Nanobody variants against a GST N-terminal domain protein

The target, a GST N-terminal domain-containing protein from Gammaproteobacteria: MKYTLYHMGHCPYCKKVIKHINKLQLDVSYKDLDIHEKLRTELKNGGGKVQVPCLLIEKKGQSAIWMYESQEIINYLS

The starting nanobody (VHH): QVQLQESGGGLVQPGGSLRLSCAASGFTIISAWMSWVRQAPGKGLEVVSDIWDEDDFTDYADSVRGRFTISRDNAKNTLYLQMNSLKPEDTAVYYCAKLIWEGANTTIEYRGPGTQVTVSS

This is the structural model for those sequences.
């Protein structure tokens, strides 16, 4: 199970998700849309919209899940 | 209906202090993303400080960090900005604003009419 969080530094909802991830010490990769403009296209193509936070969930042999909405992400990672 | 009303501006000497207040009605500020935004003469809007959620999510522009303090009184539904060690470059109209996050962008949802702060020798 591999987790990637698409986020931005000024986004309060992203900060809330990251605080939750750190509290649980989860292994999550981060993709900061402020650093690489191409990540906006990546997020739109994969998840369907340029919206952060978004959790990409990958498991071998299964289709990727692109989960939007900070509260849903927090609930999933509980 | 939403209203935001700033007060507490005025003329002050460099090094002085002011405390801005913003009375909010039509929504509860405790769970809102609230901000002080300023516009200096001939310039665009600058987010000075924001406060978000009951947790310690506050932030400040570098130009005011350590001098300004954002706070709120949930019982009075009122936002505050304590401004210390004021400088002439702090001269601006200060707006109380409710912010929202839309997709990947910050947007001012509501703001008040503003209060003038003038720092002059």
């Amino acid at each position: 199970m591999k987790y990637t969080l698409y986020h931005m530094g000024h986004c309060p909802y992203c900060k809330k998700v990251i605080k939750h991830i750190n509290k649980l010490q989860l292994d999550v990769s981060y993709k900061d849309l402020d650093i690489h403009e191409k990540l906006r296209t990546e997020l739109k193509n994969g998840g369907g919209k340029v919206q952060v936070p978004c959790l990409l969930i990958e498991k071998k042999g299964q289709s990727a899940i692109w989960m939007y909405e900070s509260q849903e992400i927090i609930n999933y990672l509980s | 209906q939403v209203q935001l009303q700033e007060s507490g501006g005025g003329l002050v000497q460099p090094g002085g202090s002011l405390r801005l207040s913003c009375a909010a009605s039509g929504f509860t500020i405790i769970s809102a993303w609230m901000s002080w935004v300023r516009q200096a003469p001939g310039k665009g809007l600058e987010v000075v400080s924001d406060i978000w959620d009951e947790d310690d999510f506050t932030d400040y522009a570098d130009s005011v960090r350590g001098r300004f303090t954002i706070s709120r009184d949930n019982a009075k539904n009122t936002l505050y900005l304590q401004m210390n060690s004021l400088k002439p470059e702090d001269t601006a109209v200060y707006y109380c604003a409710k912010l929202i996050w839309e997709g990947a962008n910050t947007t001012i949802e509501y703001r008040g009419p503003g209060t003038q702060v003038t720092v002059s020798s």

The site on the target combined helical residues (Pro12, Tyr13, Lys15, Lys16, Lys19 and Arg40) with loop residues (Met8, His10, Cys11, Val50, Gln51 and Val52). Chemically, it offered a largely nonpolar patch around Pro12 and a positively charged run of lysines. Numbering is sequential along each chain and follows no antibody scheme.

In the starting nanobody, Trp33 of CDR1 rested on the target's Pro12. In CDR2, Trp52 lay against target Pro12, Tyr13 and Lys16, Asp53 formed a salt bridge with Lys16, and Phe57 leaned on Lys15. In CDR3, Trp101 sat on the nonpolar patch, and both it and Gly103 hydrogen-bonded to the backbone of target Val52.

Nothing here was measured: the structures were computed, and each verdict on binding is a prediction from scoring the modelled interface. Every trial was built on, and compared with, the best design up to that point, called the parent sequence.

Trial 1, Trp101→Tyr in CDR3, was a large predicted loss. The tryptophan had packed against target Met8, Cys11, Pro12, Tyr13 and Val52 while hydrogen-bonding to the Val52 backbone. With tyrosine, the nanobody could not be placed reliably on the target. Tyrosine is also aromatic and can donate a hydrogen bond, but it probably could not cover the same surface and position its donor correctly at once.

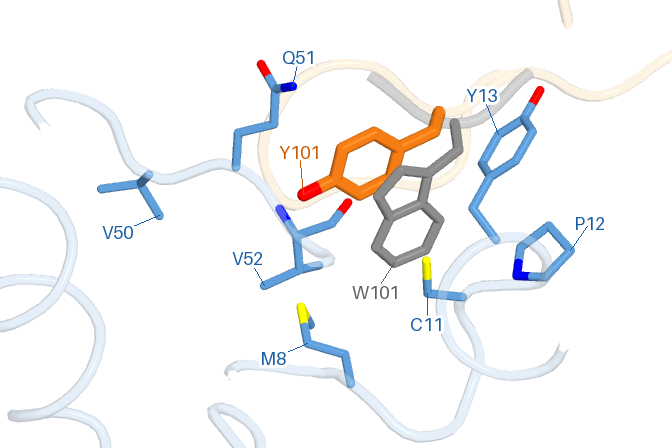
Trp101→Tyr laid onto the parent's pose, with the old side chain in gray, the new one in orange and target residues, including Met8, Cys11, Pro12, Tyr13 and Val52, in blue. Throughout, dashed lines are the polar contacts of just the one model drawn; the discussion ignores those that don't recur across predictions.

Trial 2 made Asn105→Ser in CDR3, and the modelled interaction got stronger. Neither residue kept a steady contact with the target, so the contacts do not explain the gain, although an effect on the loop's shape is possible. Ser105 was carried forward.

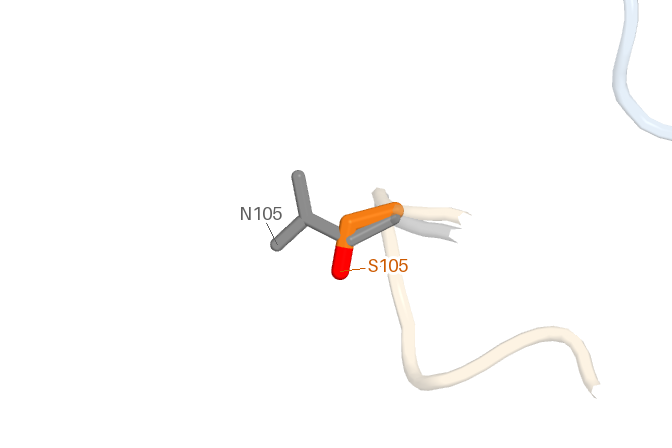
Asn105→Ser, with no target residue near enough to be drawn.

Trial 3, Ala104→Gly/Thr106→Glu in CDR3, was far inferior by the score. Ala104 had rested on target Val50 and Thr106 had grazed target His10, whereas the variant gave no trustworthy bound arrangement. Glycine may have loosened the loop, or the new charge may have been poorly accommodated, but the two effects could not be separated.

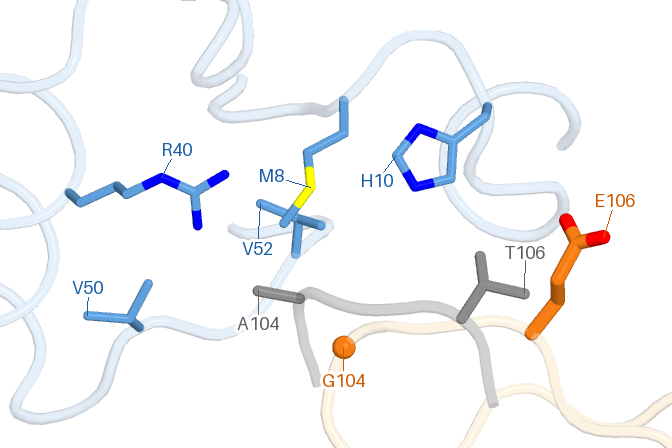
Ala104→Gly/Thr106→Glu, with target Met8, His10, Arg40, Val50 and Val52.

Trial 4 combined Trp52→Ile/Phe57→Leu in CDR2 for a predicted gain. Ile52 packed on target Pro12 and Tyr13, as the tryptophan had in the parent sequence. Phe57 had been lying on target Lys19 in that model, and Leu57 instead lay against Lys15 and Lys16. A lysine has a hydrocarbon stem beneath its charged tip, which can make a good partner for an aliphatic side chain. The smaller residues may have fitted the helix more easily, though neither could be credited alone. Both were kept.

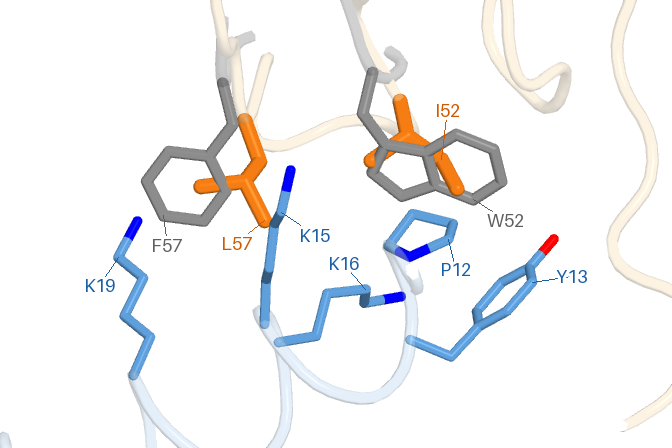
Trp52→Ile/Phe57→Leu, with target Pro12, Tyr13, Lys15, Lys16 and Lys19.

In trial 5, Leu57→Ile was predicted to be harmless, with no clear benefit. The packing shifted from target Lys15 and Lys16 to Lys16 and Lys19. An aliphatic group of the same size apparently found comparable support elsewhere along the lysines. The parent sequence retained Leu57.

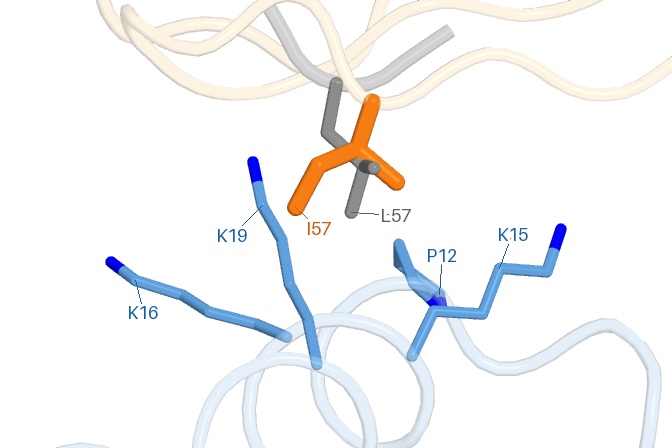
Leu57→Ile, with target Pro12, Lys15, Lys16 and Lys19.

Trial 6 made Leu57→Gly, and the modelled interaction got weaker. The packing on target Lys15 and Lys16 disappeared, and glycine made no lasting contact in its place. This suggested that the leucine side chain had been doing useful work, though extra backbone flexibility could also have contributed.

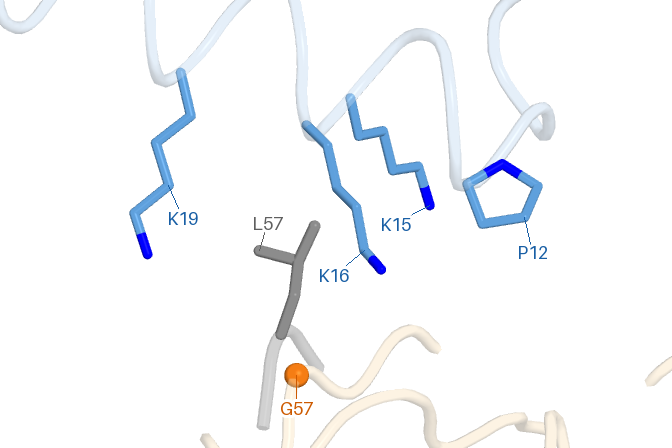
Leu57→Gly, shown with Pro12, Lys15, Lys16 and Lys19 of the target.

Trial 7, Ile52→Met in CDR2, came out about level by the score. Methionine met the same target residues, Pro12 and Tyr13. Their rings offer nonpolar surface that a flexible hydrophobic chain could plausibly cover about as well as a branched one. The mutation was not adopted.

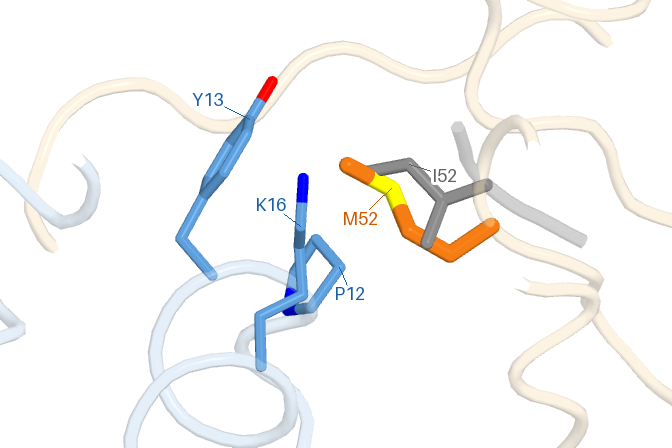
Ile52→Met, with target Pro12, Tyr13 and Lys16.

In trial 8, Trp101→Met was predicted to be very harmful. The parent's indole had covered target Met8, Cys11, Pro12, Tyr13 and Val52, and without it no dependable pose emerged. Methionine is hydrophobic but has neither a broad ring nor a side-chain donor for the Val52 backbone. Together with the tyrosine result, this pointed to a need for tryptophan's particular combination of shape and hydrogen bonding.

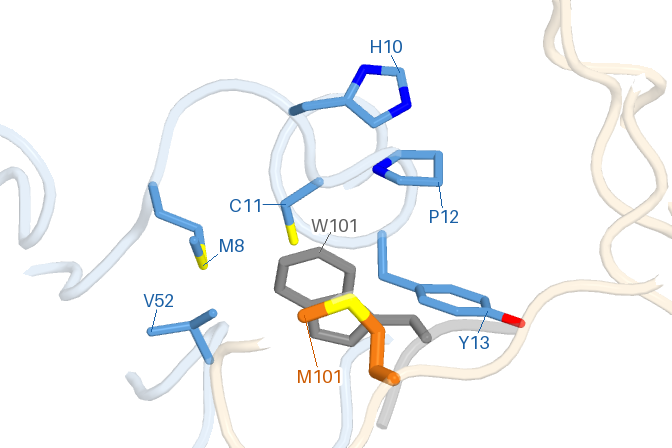
Trp101→Met, with target Met8, His10, Cys11, Pro12, Tyr13 and Val52.

Trial 9, Asp59→Glu in CDR2, brought a large predicted loss. Glutamate preserved the salt bridge to target Lys15 and even added packing against it, but the binder's Ile52 lost its contact with target Tyr13. One reading is that the extra methylene nudged CDR2 out of position. Keeping the charge and the ion pair did not make this a safe substitution.

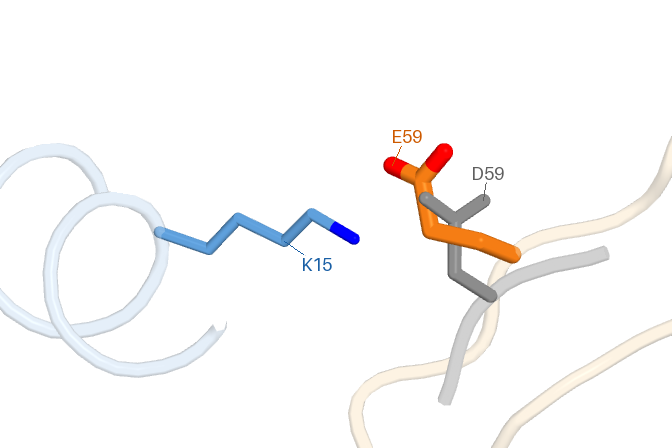
Asp59→Glu, with target Lys15.

Trial 10 made Asp53→Gly in CDR2, and the modelled interaction became much weaker. The aspartate had both packed against target Lys16 and paired with its charge, while glycine held no steady contact. The binder's Ala104 gained packing on target Val50, which did not compensate. The missing salt bridge was the likeliest cause.

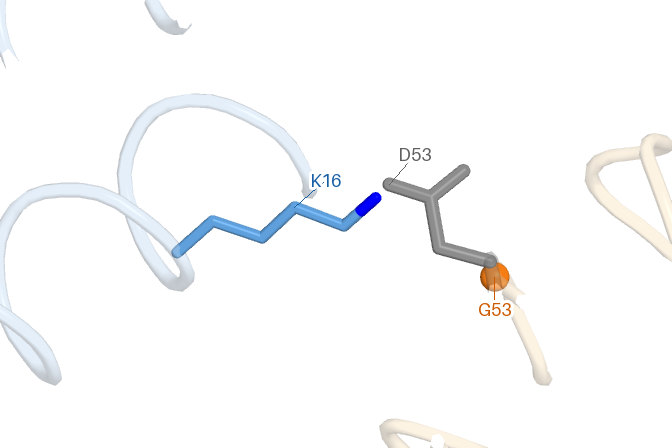
Asp53→Gly, with target Lys16.

Trial 11, Trp33→Tyr/Gly103→Ile, was far inferior by the score. In the parent sequence, Trp33 of CDR1 lay on target Pro12, and Gly103 of CDR3 shared a main-chain hydrogen bond with target Val52. The variant could not be docked with confidence. A smaller ring at position 33 or crowding at position 103 might have been responsible, and the trial could not distinguish them.

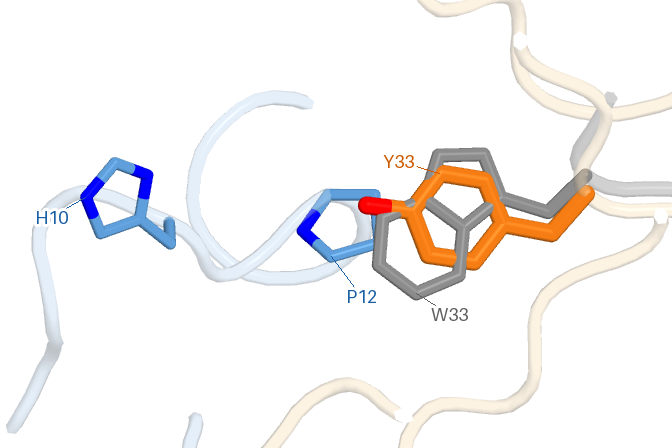
Trp33→Tyr, with target His10 and Pro12.

In trial 12, Leu57→His was a large predicted loss. Histidine did not maintain leucine's packing on target Lys15 and Lys16 and found no other stable partner. A polar, rigid ring is probably a poor match for the lysine stems. The contacts alone did not show why the penalty was greater than for glycine.

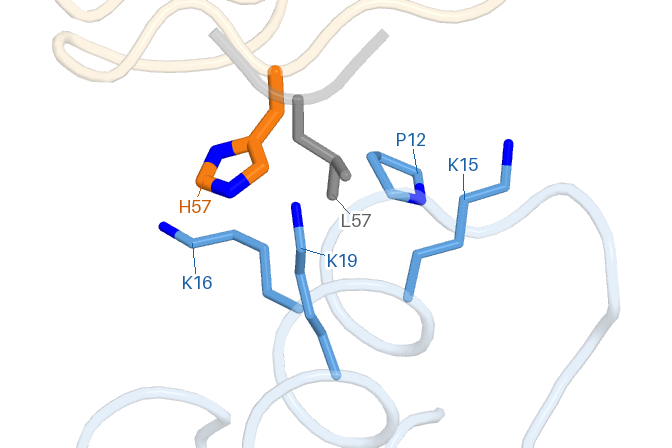
Leu57→His, with target Pro12, Lys15, Lys16 and Lys19.

Trial 13, Ala104→Asp in CDR3, left the modelled interaction essentially unchanged. Alanine had only brushed target Met8, Arg40 and Val50, whereas aspartate formed a salt bridge with Arg40. The cost of drawing the charges away from water may have cancelled their attraction, as often happens with surface ion pairs. Ala104 stayed.

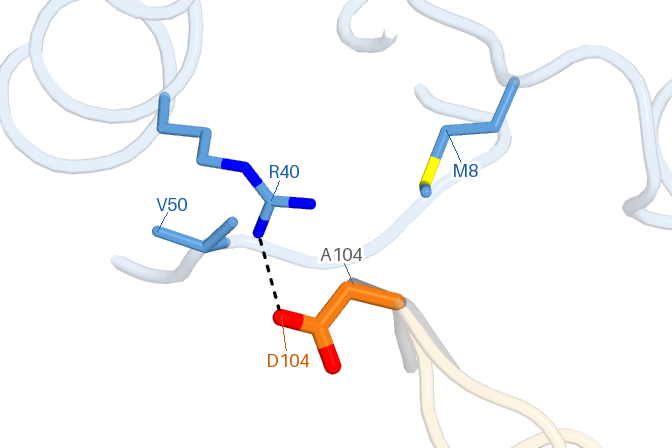
Ala104→Asp, with target Met8, Arg40 and Val50.

Trial 14 paired Leu57→Val/Asp59→Tyr in CDR2 and was predicted to be very harmful. The shorter valine lost the packing on target Lys15 and Lys16, and tyrosine gave up the Lys15 salt bridge to lie against target His10. The binder's Ala104 also picked up packing on target Val50. Both mutations removed an interaction with Lys15, so this trial alone could not divide the blame.

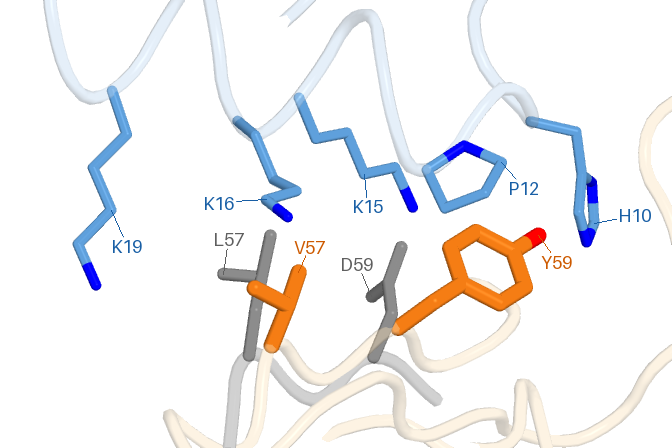
Leu57→Val/Asp59→Tyr, with target His10, Pro12, Lys15, Lys16 and Lys19.

Trial 15, Ile52→Leu, was superior by the score. Both isomers packed on target Pro12 and Tyr13, so no change of partners accounted for the difference. Moving the branch one carbon farther from the backbone may have allowed a closer fit against the rings. Leu52 joined the parent sequence.

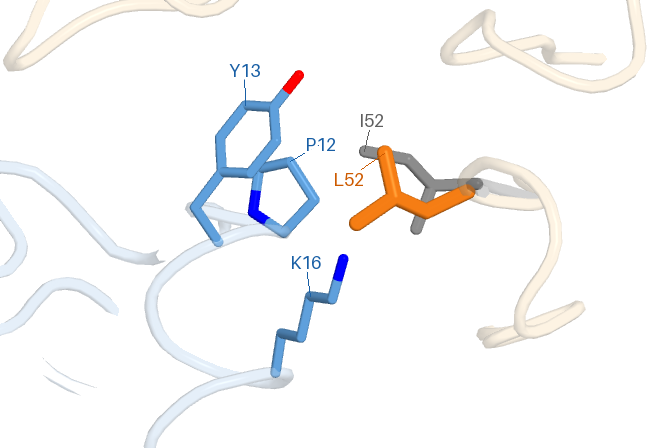
Ile52→Leu, with target Pro12, Tyr13 and Lys16.

Trial 16 made Asp59→Tyr by itself, and the modelled interaction got much weaker. Tyrosine again traded the salt bridge with target Lys15 for packing on His10, while the binder's Leu52 gained contact with target Lys16. With Leu57 intact, this mutation was enough to cause a large drop. Considered alongside the glutamate variant, it suggested that position 59 needed both a negative charge and a short reach.

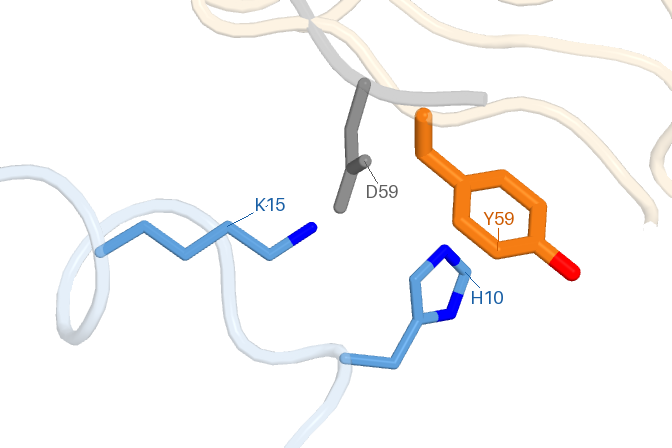
Asp59→Tyr, with target His10 and Lys15.

Trial 17, Asp55→Glu/Gly103→Trp, gave a large predicted loss. Position 55 in CDR2 only skimmed target Lys16 with either acid. In CDR3, the main-chain hydrogen bond from position 103 to target Val52 was lost, and both Trp103 and Ala104 made backbone hydrogen bonds to target Gln51. That rearrangement made the tryptophan the more likely cause, although it was not tested alone.

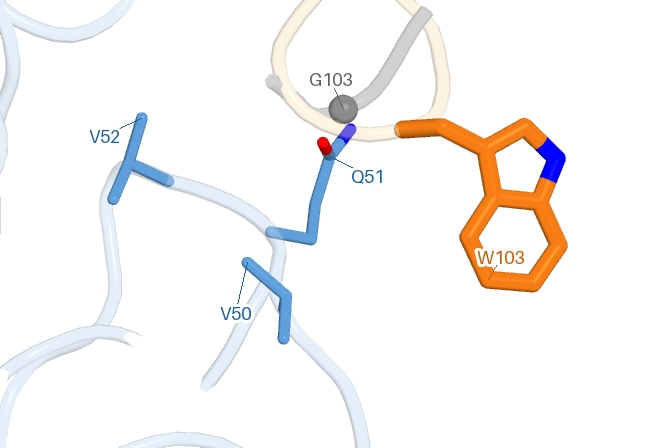
Gly103→Trp, with target Val50, Gln51 and Val52.

In trial 18, Gly103→Thr was far inferior by the score. Threonine kept the main-chain hydrogen bond with target Val52 and added packing on Gln51, so the contacts do not explain the loss. Glycine permits close approaches and backbone angles that other residues find costly. Strain from adding a side chain would fit this result and those of the variants carrying isoleucine or tryptophan here.

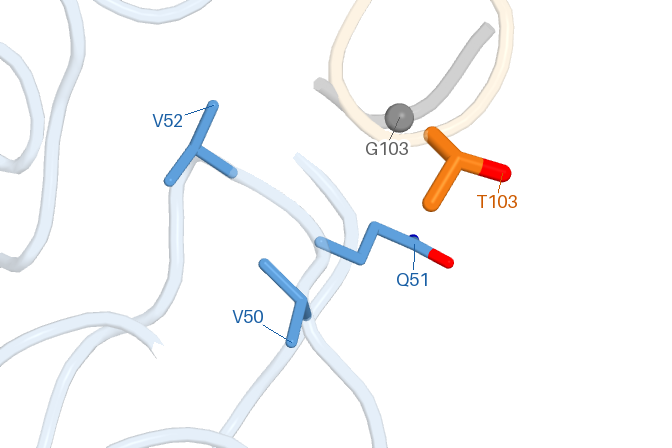
Gly103→Thr, with target Val50, Gln51 and Val52.

The best design overall carried Trp52→Leu/Phe57→Leu/Asn105→Ser. It was far superior to the starting nanobody by the score, and its interface was predicted with confidence.

Its sequence: QVQLQESGGGLVQPGGSLRLSCAASGFTIISAWMSWVRQAPGKGLEVVSDILDEDDLTDYADSVRGRFTISRDNAKNTLYLQMNSLKPEDTAVYYCAKLIWEGASTTIEYRGPGTQVTVSS

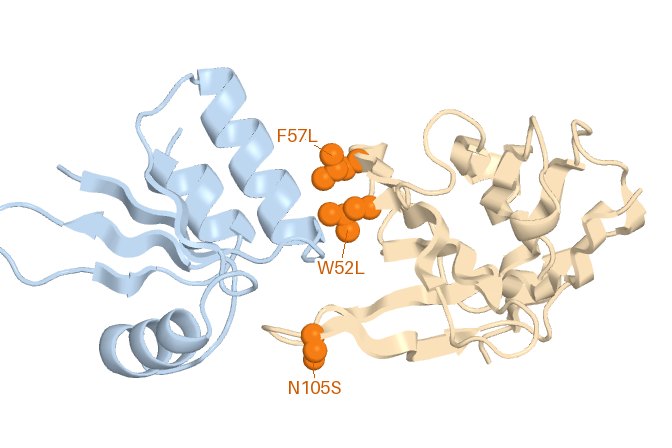
The whole final complex, with the target in pale blue, the binder in pale orange and the side chains that differ from the start as orange spheres.

For this target, the predictions favored a CDR3 with Trp101 covering the patch formed by target Met8, Cys11, Pro12, Tyr13 and Val52, and with both Trp101 and Gly103 hydrogen-bonded to the Val52 backbone. In CDR2 they favored aspartates at positions 53 and 59, paired with target Lys16 and Lys15 respectively. Medium-sized aliphatic residues suited the neighboring positions: leucine did best at 52, against target Pro12 and Tyr13, and leucine or isoleucine served at 57, along the lysine stems. Serine was preferred to asparagine at binder position 105 for no visible reason. Trp33 remained on target Pro12, though its importance was never tested in isolation.

The predictions argued against a smaller substitute for the binder's Trp101, a side chain at position 103, glycine or histidine at 57, removal of either bridging aspartate, and even the lengthening of Asp59 to glutamate. New contacts with target His10, Arg40 or Gln51 came with no predicted gain. The designs that fared best preserved the tryptophan anchor, the backbone hydrogen bonds and the lysine salt bridges, and placed leucines against the helix.